Designing a minibinder for a pRiA4b Orf3-like protein

The target is a bacterial plasmid pRiA4b Orf3-like domain-containing protein.

Target sequence: MKVYQLRVSIIGLARVYRIIEASEDCTLDDLHDEIFDAFDRFDPHLYSFFITRKDTDSFRAIYDAPEFTHPDNTEPFMGEAAKDSAAETRIGDIGLKEKEVFHYLFDFGDDWWHRIRVQSVKEVKAPKEVIRITKSVGNSPPQYPDYEDEEFDEEDE

Starting binder: QFRERYGPFYLVEAVPLDPSLSKRERKRLERRIRAEIREEFPDYLRVDTIKHGGIVYFFVNEKLTEEERRLR

The two are predicted to dock like this:
């Protein structure tokens, strides 16, 4: 069974990151849950993963990548095609390789963008299912920062 | 007042994006609108958005249905 070591950082706050270890049989929804906890979020929202396979700052390129979204957001909206569910997609089925980068958006209103780098992919002889935070660097920003006194988010959009 | 149901969401507001606003200004405006929606619909847990065609659509989400509560 493959086990992934994933470095998850908030775009614009690269010094704030988490290392998450996830086995290949975990879903992208399981990964979302772990990222949600890793950055001390408390209020659930819609999310999407974009399988970009490259480290890019182009949001156009990110939005063009294959998307896996919150299971409640899969129905067509305003003539758009139906989207694939993160809850039905195993990490191992994506075929991610070491050094590949993919992207994760939490909260389509506040646009919390994350960069996820695949640091390693290891074959484990007698695995049990694993998803856990193995390293935490830097303090997470609050989920709802005070925009009056603080320029917290990057303004790249 | 709900305008339309969409899956587990209820559409409550639609606001055109103003291209003259900076990203920070848009986030502040959206935060203000969310706060107003929370005051108007206090029985709902959160407010979500979807952006489409230059419009920001605001939805409220119910916490759990009765069926979902029974399954827990």
């Amino acid at each position: 069974m493959k086990v992934y070591q994933l470095r998850v950082s908030i775009i614009g706050l690269a010094r704030v990151y988490r290392i998450i270890e996830a086995s290949e049989d975990c879903t992208l929804d399981d990964l979302h849950d772990e990222i949600f906890d890793a950055f001390d979020r408390f209020d659930p929202h819609l999310y999407s993963f974009f399988i970009t396979r490259k480290d890019t700052d182009s949001f156009r390129a990110i939005y063009d990548a294959p998307e896996f979204t919150h299971p409640d957001n899969t129905e067509p909206f305003m003539g758009e095609a139906a989207k694939d569910s993160a809850a039905e997609t195993r990490i191992g089925d994506i075929g991610l390789k070491e050094k590949e980068v993919f992207h994760y958006l939490f909260d389509f209103g506040d646009d919390w963008w994350h960069r996820i780098r695949v640091q390693s992919v290891k074959e484990v002889k007698a695995p049990k299912e694993v998803i856990r935070i193995t390293k935490s660097v830097g303090n997470s920003p609050p989920q709802y920062p005070d925009y009056e006194d603080e320029e917290f988010d990057e303004e790249d959009e | 007042q709900f305008r339309e149901r969409y899956g587990p969401f209820y559409l409550v507001e639609a606001v055109p994006l103003d291209p003259s606003l900076s990203k920070r200004e848009r986030k502040r405006l959206e935060r203000r609108i969310r706060a107003e929606i929370r005051e108007e619909f206090p029985d709902y847990l959160r407010v979500d958005t979807i952006k489409h065609g230059g419009i920001v659509y605001f939805f409220v989400n119910e916490k759990l249905t009765e069926e979902e509560r029974r399954l827990r």

All structures and binding effects here are computed predictions, not laboratory measurements.

What happens when the binder's third strand changes aspartate 48 to leucine? The starting design has no reliable placement on the target, so Asp48 has no known partners.

Prediction: The variant ranks worse, and the start remains the running best. Neither can be placed with confidence, so contacts cannot explain the difference.

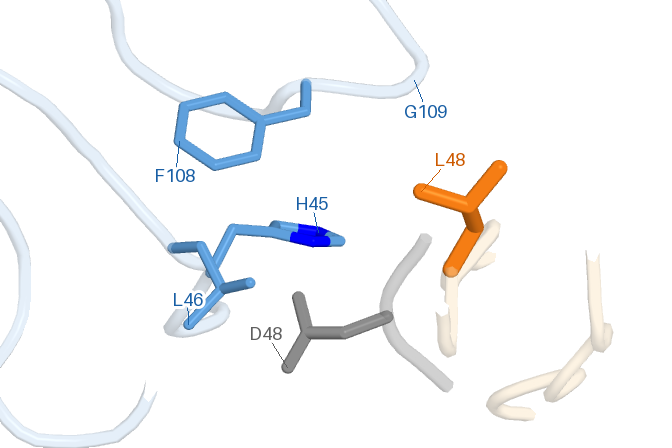
Aspartate 48 to leucine, with the old side chain gray, the new one orange, and target His45, Leu46, Phe108 and Gly109 blue. Here and below, any dashes link polar atoms that lie close in one sampled model; only those that persist from model to model count as bonds in the text.

What about arginine 46 to serine in a loop, with isoleucine 50 to methionine, lysine 51 to arginine and histidine 52 to lysine in the third strand? Their original contacts are likewise unknown.

Prediction: This step ranks better and becomes the running best. The binder now settles against the target's loops. Ser46 hydrogen-bonds to the target backbone at Pro44, Arg51 at Phe108 and Gly109, and Lys52 at Phe77 and Met78. Met50 rests on target Phe77, and Lys52 against target Met78 and Glu80. Exposed loop backbone plausibly suits these hydrogen-bond donors, but no single replacement can be credited.

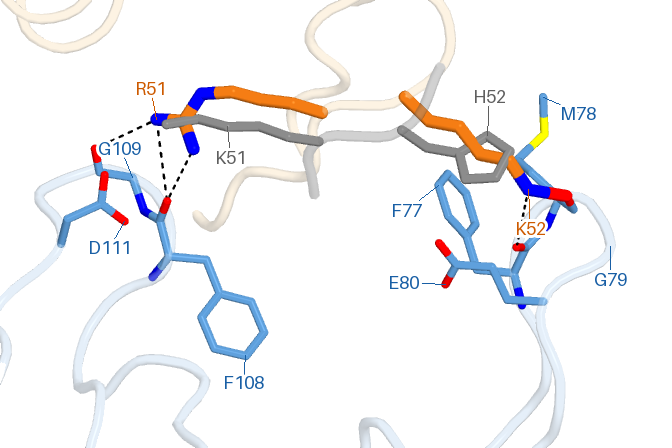
Histidine 52 to lysine and lysine 51 to arginine, with target Phe77, Met78, Glu80, Phe108 and Gly109.

Does arginine 24 to lysine matter? Arg24, in the binder's first helix, has no lasting target contact.

Prediction: The ranking is about level, and Arg24 stays. Lysine keeps the charge and also finds no steady partner.

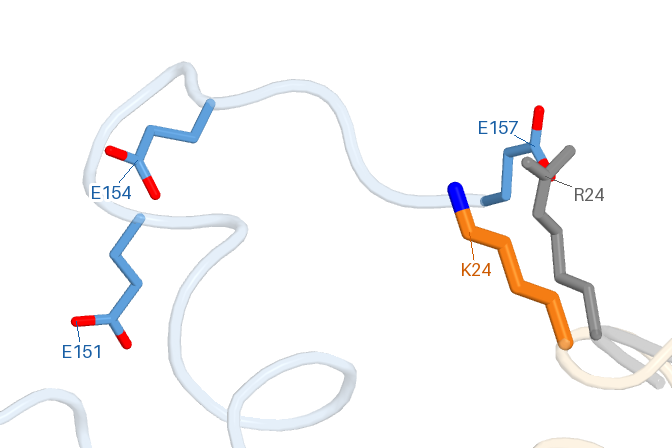
Arginine 24 to lysine, with target Glu151, Glu154 and Glu157.

How do serine 46 to tryptophan, aspartate 48 to asparagine, methionine 50 to leucine and tyrosine 57 to methionine fare together? Ser46 bonds to target Pro44, while Asp48 packs against and hydrogen-bonds to target His45 and Leu46. Met50 and fourth-strand Tyr57 touch target Phe77.

Prediction: They rank far worse and are dropped. The binder loses its defined placement, perhaps because two contact patches are disturbed at once.

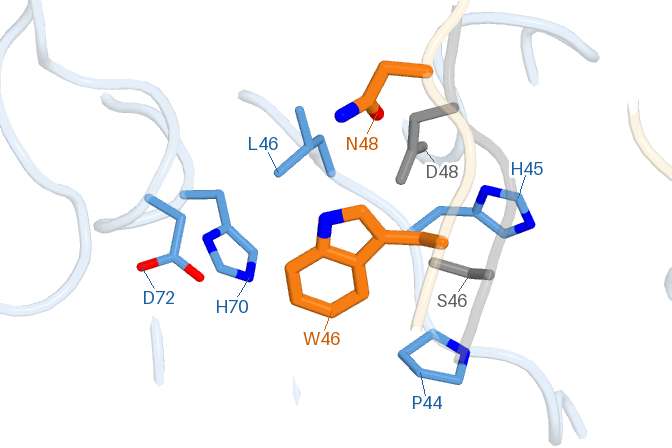
Aspartate 48 to asparagine and serine 46 to tryptophan, with target Pro44, His45 and Leu46.

And aspartate 48 to tryptophan alone? Asp48 hydrogen-bonds to target His45 and the Leu46 backbone, while lying near the like charge of target Asp107.

Prediction: This is predicted to weaken binding greatly, so Asp48 stays. No dependable placement remains. The bulky ring probably cannot stand in for a small hydrogen-bond acceptor.

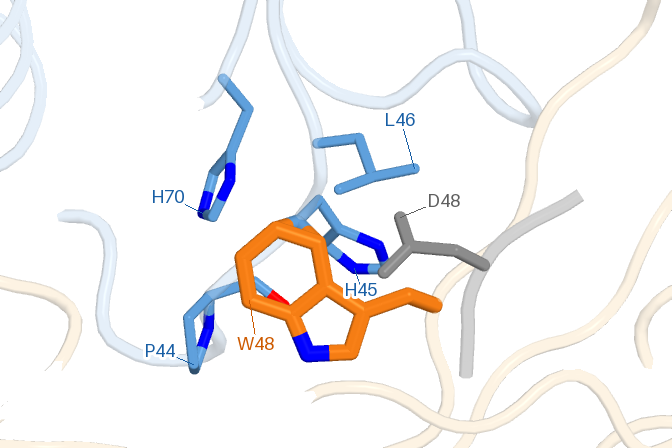
Aspartate 48 to tryptophan, with target Pro44, His45, Leu46 and His70.

What does phenylalanine 9 to leucine do? In the binder's second strand, Phe9 lies against target Leu46 and Asp72.

Prediction: It ranks better and is carried forward. Leu9 keeps the contact with target Leu46 but leaves Asp72. Elsewhere, binder Arg24 gains a hydrogen bond to the backbone of target Glu148, and binder Arg34 a salt bridge with target Asp107. A smaller hydrophobic side chain may let the binder seat more comfortably.

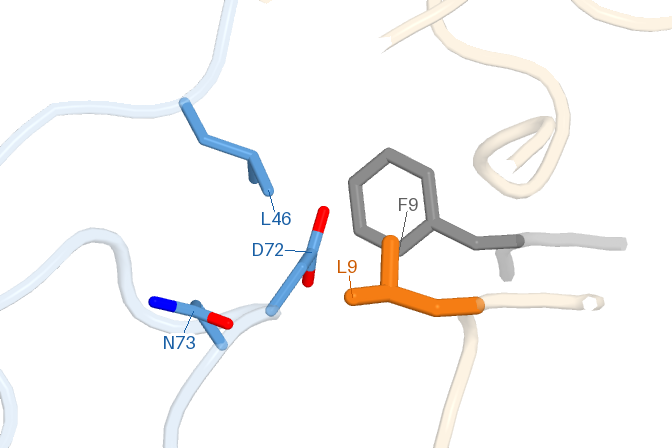
Phenylalanine 9 to leucine, with target Leu46, Asp72 and Asn73.

What follows from aspartate 48 to lysine, phenylalanine 59 to tyrosine, glutamate 66 to glutamine and arginine 69 to lysine? Asp48 holds target His45 and Leu46, and fourth-strand Phe59 touches target Phe77. In the second helix, Glu66 has no steady partner and Arg69 pairs with target Asp33.

Prediction: The set ranks far worse and is discarded, with no trustworthy placement. Losing the Asp48 hydrogen bonds is a plausible cause, though this step does not isolate it.

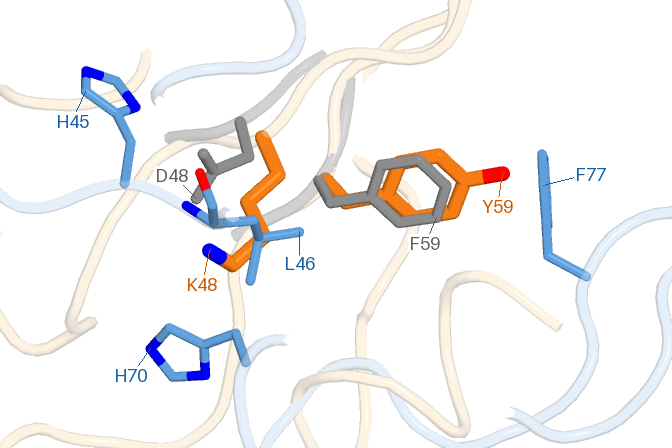
Aspartate 48 to lysine and phenylalanine 59 to tyrosine, laid onto the earlier design's pose, with target His45, Leu46 and Phe77.

What of tyrosine 6 to aspartate, lysine 27 to arginine, arginine 28 to asparagine and arginine 69 to histidine? First-strand Tyr6 touches target Phe77. In the first helix, Lys27 meets target Asp110 and Tyr147, and Arg28 target Glu148. Arg69 pairs with target Asp33.

Prediction: Binding is predicted to weaken sharply, and the running best stands. Asp6 bonds to target His70 but sits near negatively charged Asp72. Arg27 bonds to the backbone of target Asp110, Asn28 only grazes the target, and His69 loses the salt bridge. Binder Arg24 also lets go of target Tyr147 and Glu148. Lost packing and less positive charge facing an acidic surface probably outweigh the new contacts.

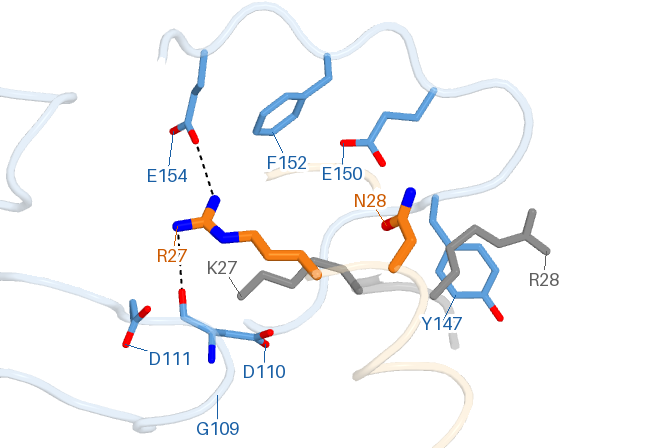
Lysine 27 to arginine and arginine 28 to asparagine, with target Asp110, Tyr147 and Glu150.

Does serine 22 to asparagine make a difference? This binder loop residue has no regular target partner.

Prediction: The ranking hardly moves, and Ser22 is retained. Asn22 also stays clear of the target. Binder Arg24 loses contacts with target Tyr147 and Glu148 at no evident cost.

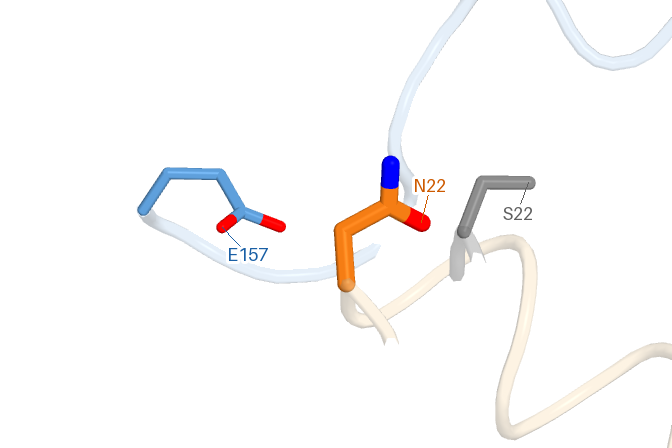
Serine 22 to asparagine, with target Glu157.

How does arginine 3 to phenylalanine fare? Arg3, in the binder's first strand, makes no persistent target contact.

Prediction: It is predicted to strengthen binding and joins the running best. Phe3 has no steady partner either, and binder Arg24 loses its bond to the backbone of target Glu148. The contacts do not explain the gain.

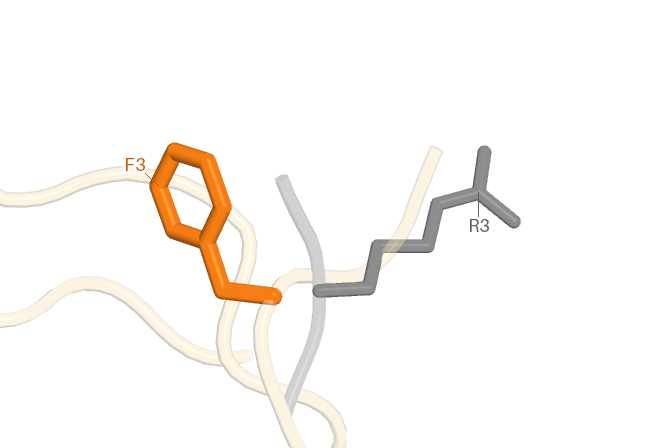
Arginine 3 to phenylalanine, with no target residue close enough to draw.

What happens with aspartate 48 to phenylalanine? Asp48 offers both packing and hydrogen bonds to target His45 and Leu46.

Prediction: The design ranks far worse and is set aside. Phe48 still touches both residues but forms no hydrogen bonds. The binder shifts, its Arg31 and Arg34 lose salt bridges with target Asp110, and Arg31 releases target Pro145. Packing alone seems insufficient here.

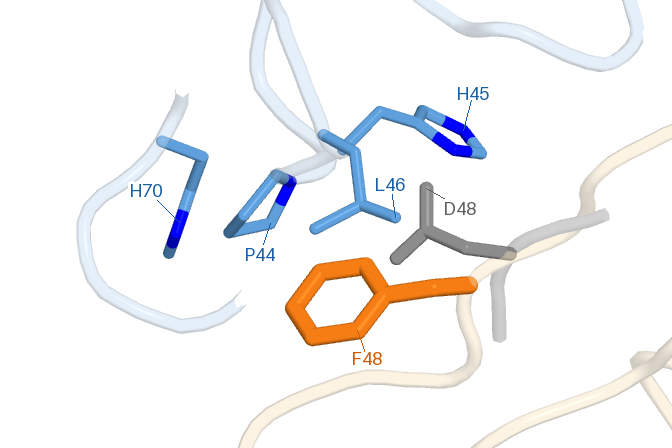
Aspartate 48 to phenylalanine, with target Pro44, His45, Leu46 and His70.

What comes of proline 8 to serine, aspartate 43 to glutamine, threonine 49 to valine and arginine 51 to lysine? In the binder's loops, Pro8 touches target Asp72 and Asp43 has no steady partner. Third-strand Thr49 bonds to the target backbone at Gly109, while Arg51 does so at Phe108 and Gly109 and pairs with target Asp111.

Prediction: The combination ranks better and is kept. Val49 rests against target Gly109, Ser8 and Lys51 merely brush the target, and Gln43 stays free. The lost polar contacts appear dispensable, but the contacts do not reveal the source of the gain.

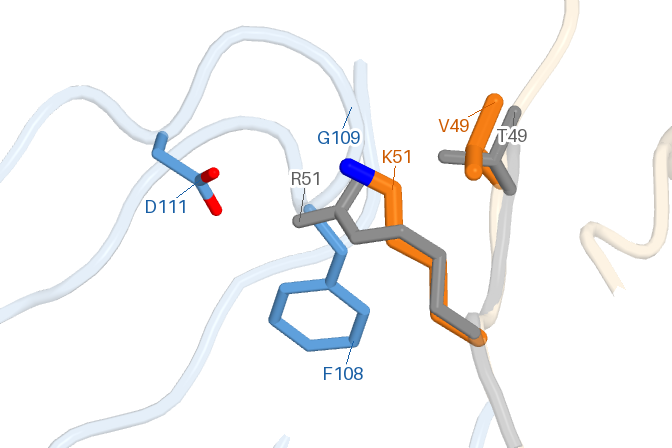
Arginine 51 to lysine and threonine 49 to valine, with target Phe108, Gly109 and Asp111.

How about valine 47 to glutamine, tyrosine 57 to phenylalanine, asparagine 61 to aspartate and arginine 69 to lysine? The backbone of loop residue Val47 bonds to target His45, Tyr57 touches target Phe77, and fourth-strand Asn61 hydrogen-bonds to target Asp72. Arg69 now has no steady partner.

Prediction: This step ranks far worse and is not adopted. Gln47 keeps the backbone bond, Phe57 touches target Phe77 and Met78, and Lys69 stays free. Asp61 loses target Asp72, plausibly through charge repulsion. Binder Tyr6 gains contacts, but Arg24 parts from target Tyr147 and Arg31 from target Asp110. The blame may be shared.

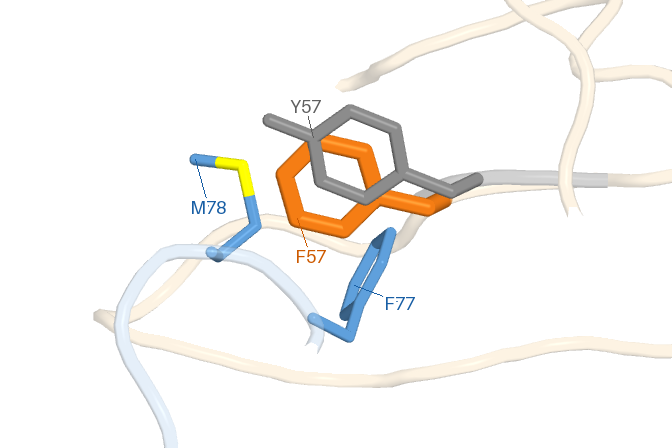
Tyrosine 57 to phenylalanine, with target Phe77 and Met78.

What is the effect of lysine 27 to leucine, aspartate 48 to proline, tyrosine 57 to asparagine and lysine 63 to leucine? Lys27 contacts target Gly109 and Tyr147 and pairs with Asp111, and loop residue Lys63 pairs with target Asp72. Asp48 holds target His45 and Leu46, and Tyr57 meets target Phe77.

Prediction: Much weaker binding is predicted, and none is kept. The binder has no clear placement. Salt-bridging charges disappear, and proline may distort the strand, but these effects cannot be separated.

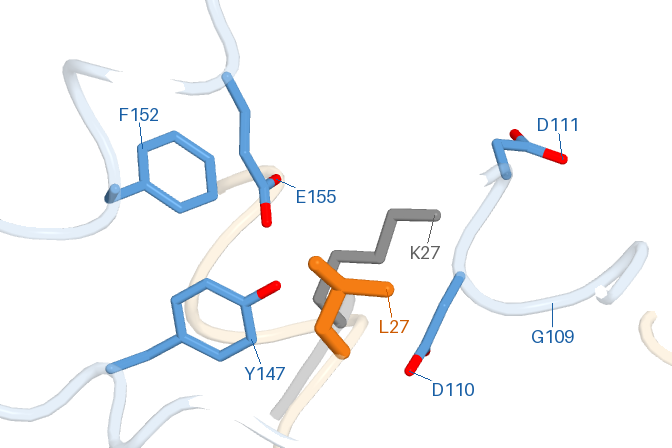
Lysine 27 to leucine, with target Gly109, Asp111 and Tyr147.

Does glutamate 30 to isoleucine change things? From the binder's first helix, Glu30 just skims target Gly109.

Prediction: It ranks about the same, so Glu30 remains. Ile30 makes the same faint contact, suggesting that this position contributes little.

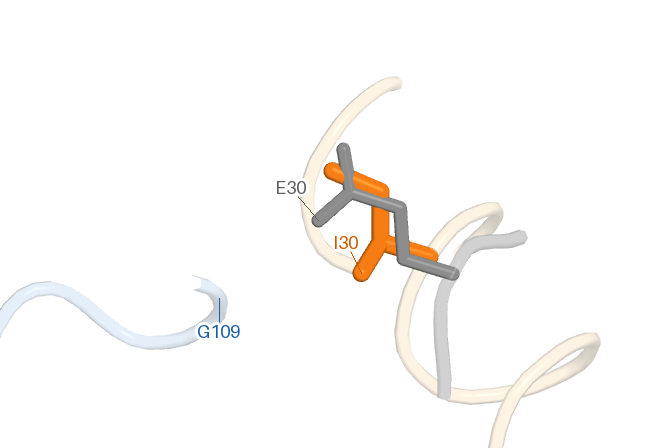
Glutamate 30 to isoleucine, with target Gly109.

And arginine 38 to lysine? Arg38, in the same helix, forms a salt bridge with target Asp43.

Prediction: Predicted binding is essentially unchanged, and Arg38 stays. Lys38 preserves the bridge, so either positive side chain seems to serve.

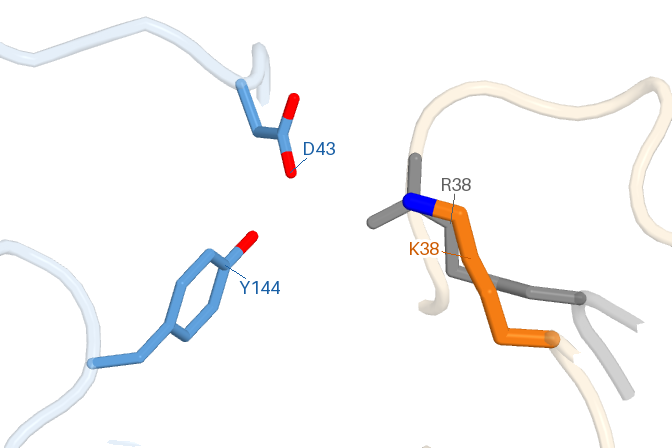
Arginine 38 to lysine, with target Asp43 and Tyr144.

What does aspartate 48 to arginine do? Asp48 still bonds to target His45 and Leu46, close to target Asp107.

Prediction: The replacement ranks far worse and is dropped, leaving no convincing placement. A positive charge might complement target Asp107, but the long donor side chain probably cannot reproduce aspartate's hydrogen bonds.

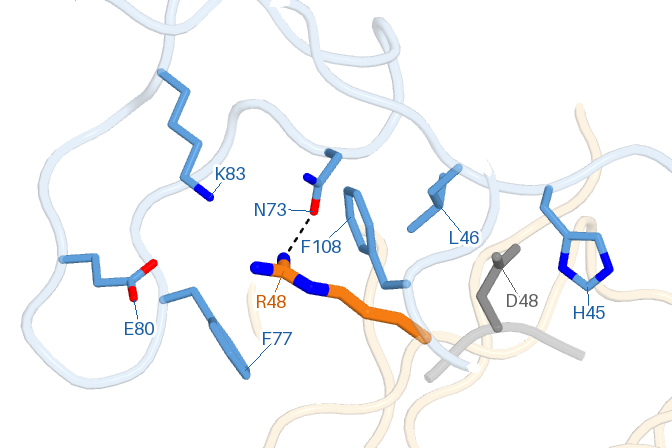
Aspartate 48 to arginine, with target His45, Leu46, Phe77 and Phe108.

How do leucine 9 to asparagine, arginine 38 to glutamine, valine 49 to tyrosine and asparagine 61 to histidine fare? The old residues contact target Leu46, Asp43, Gly109 and Asp72, respectively.

Prediction: They rank far worse, and the running best holds. The binder cannot be positioned reliably. Lost hydrophobic packing, a missing salt bridge and crowding at target Gly109 could each contribute.

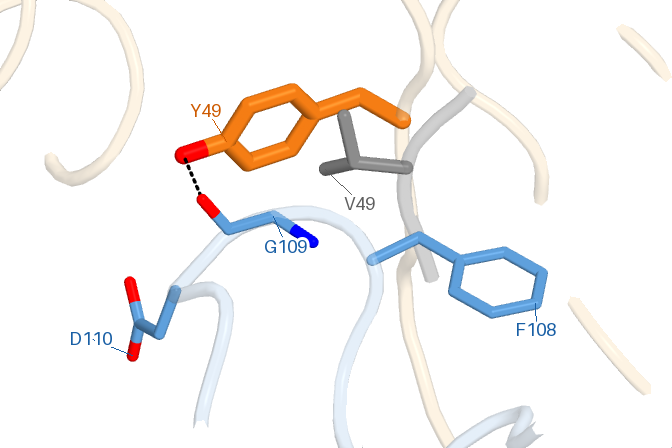
Valine 49 to tyrosine, with target Phe108, Gly109 and Asp110.

The overall best design is: QFFERYGSLYLVEAVPLDPSLSKRERKRLERRIRAEIREEFPQYLSVDVMKKGGIVYFFVNEKLTEEERRLR

It ranks far better than the start and has a confidently predicted interface. It carries Phe3, Ser8, Leu9, Gln43, Ser46, Val49, Met50 and Lys52, with position 51 back to lysine.

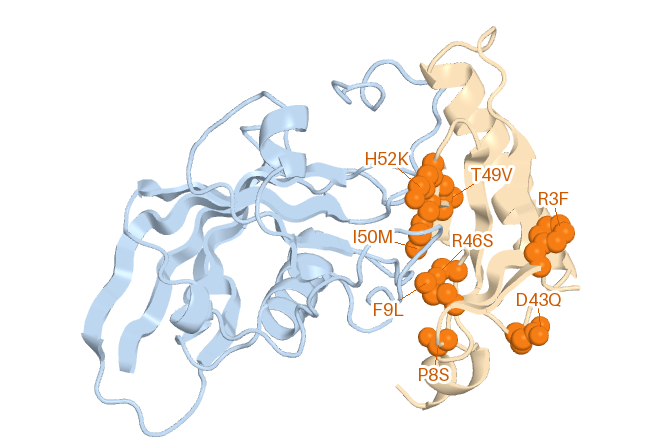
The whole final complex, with the target pale blue, the binder pale orange and side chains that differ from the start as orange spheres.

What does this target want from a binder? The predictions favor aspartate at binder position 48, hydrogen-bonded to target His45 and Leu46, with Ser46 bonding to target Pro44 nearby. They favor modest hydrophobic side chains at binder positions 9 and 49, and aromatic or hydrophobic ones at 6, 50, 57 and 59 around target Phe77. The target's acidic loops are met by positive charges at binder positions 24, 27, 28, 31, 34, 38, 52 and 63, and by neutral Asn61 facing target Asp72.

The predictions most clearly disfavor hydrophobic, bulky or positive replacements for binder Asp48. Less certainly, since those replacements come in groups, they argue against thinning the packing around target Phe77, removing positive charges from the interface, or placing acidic residues near target Asp72.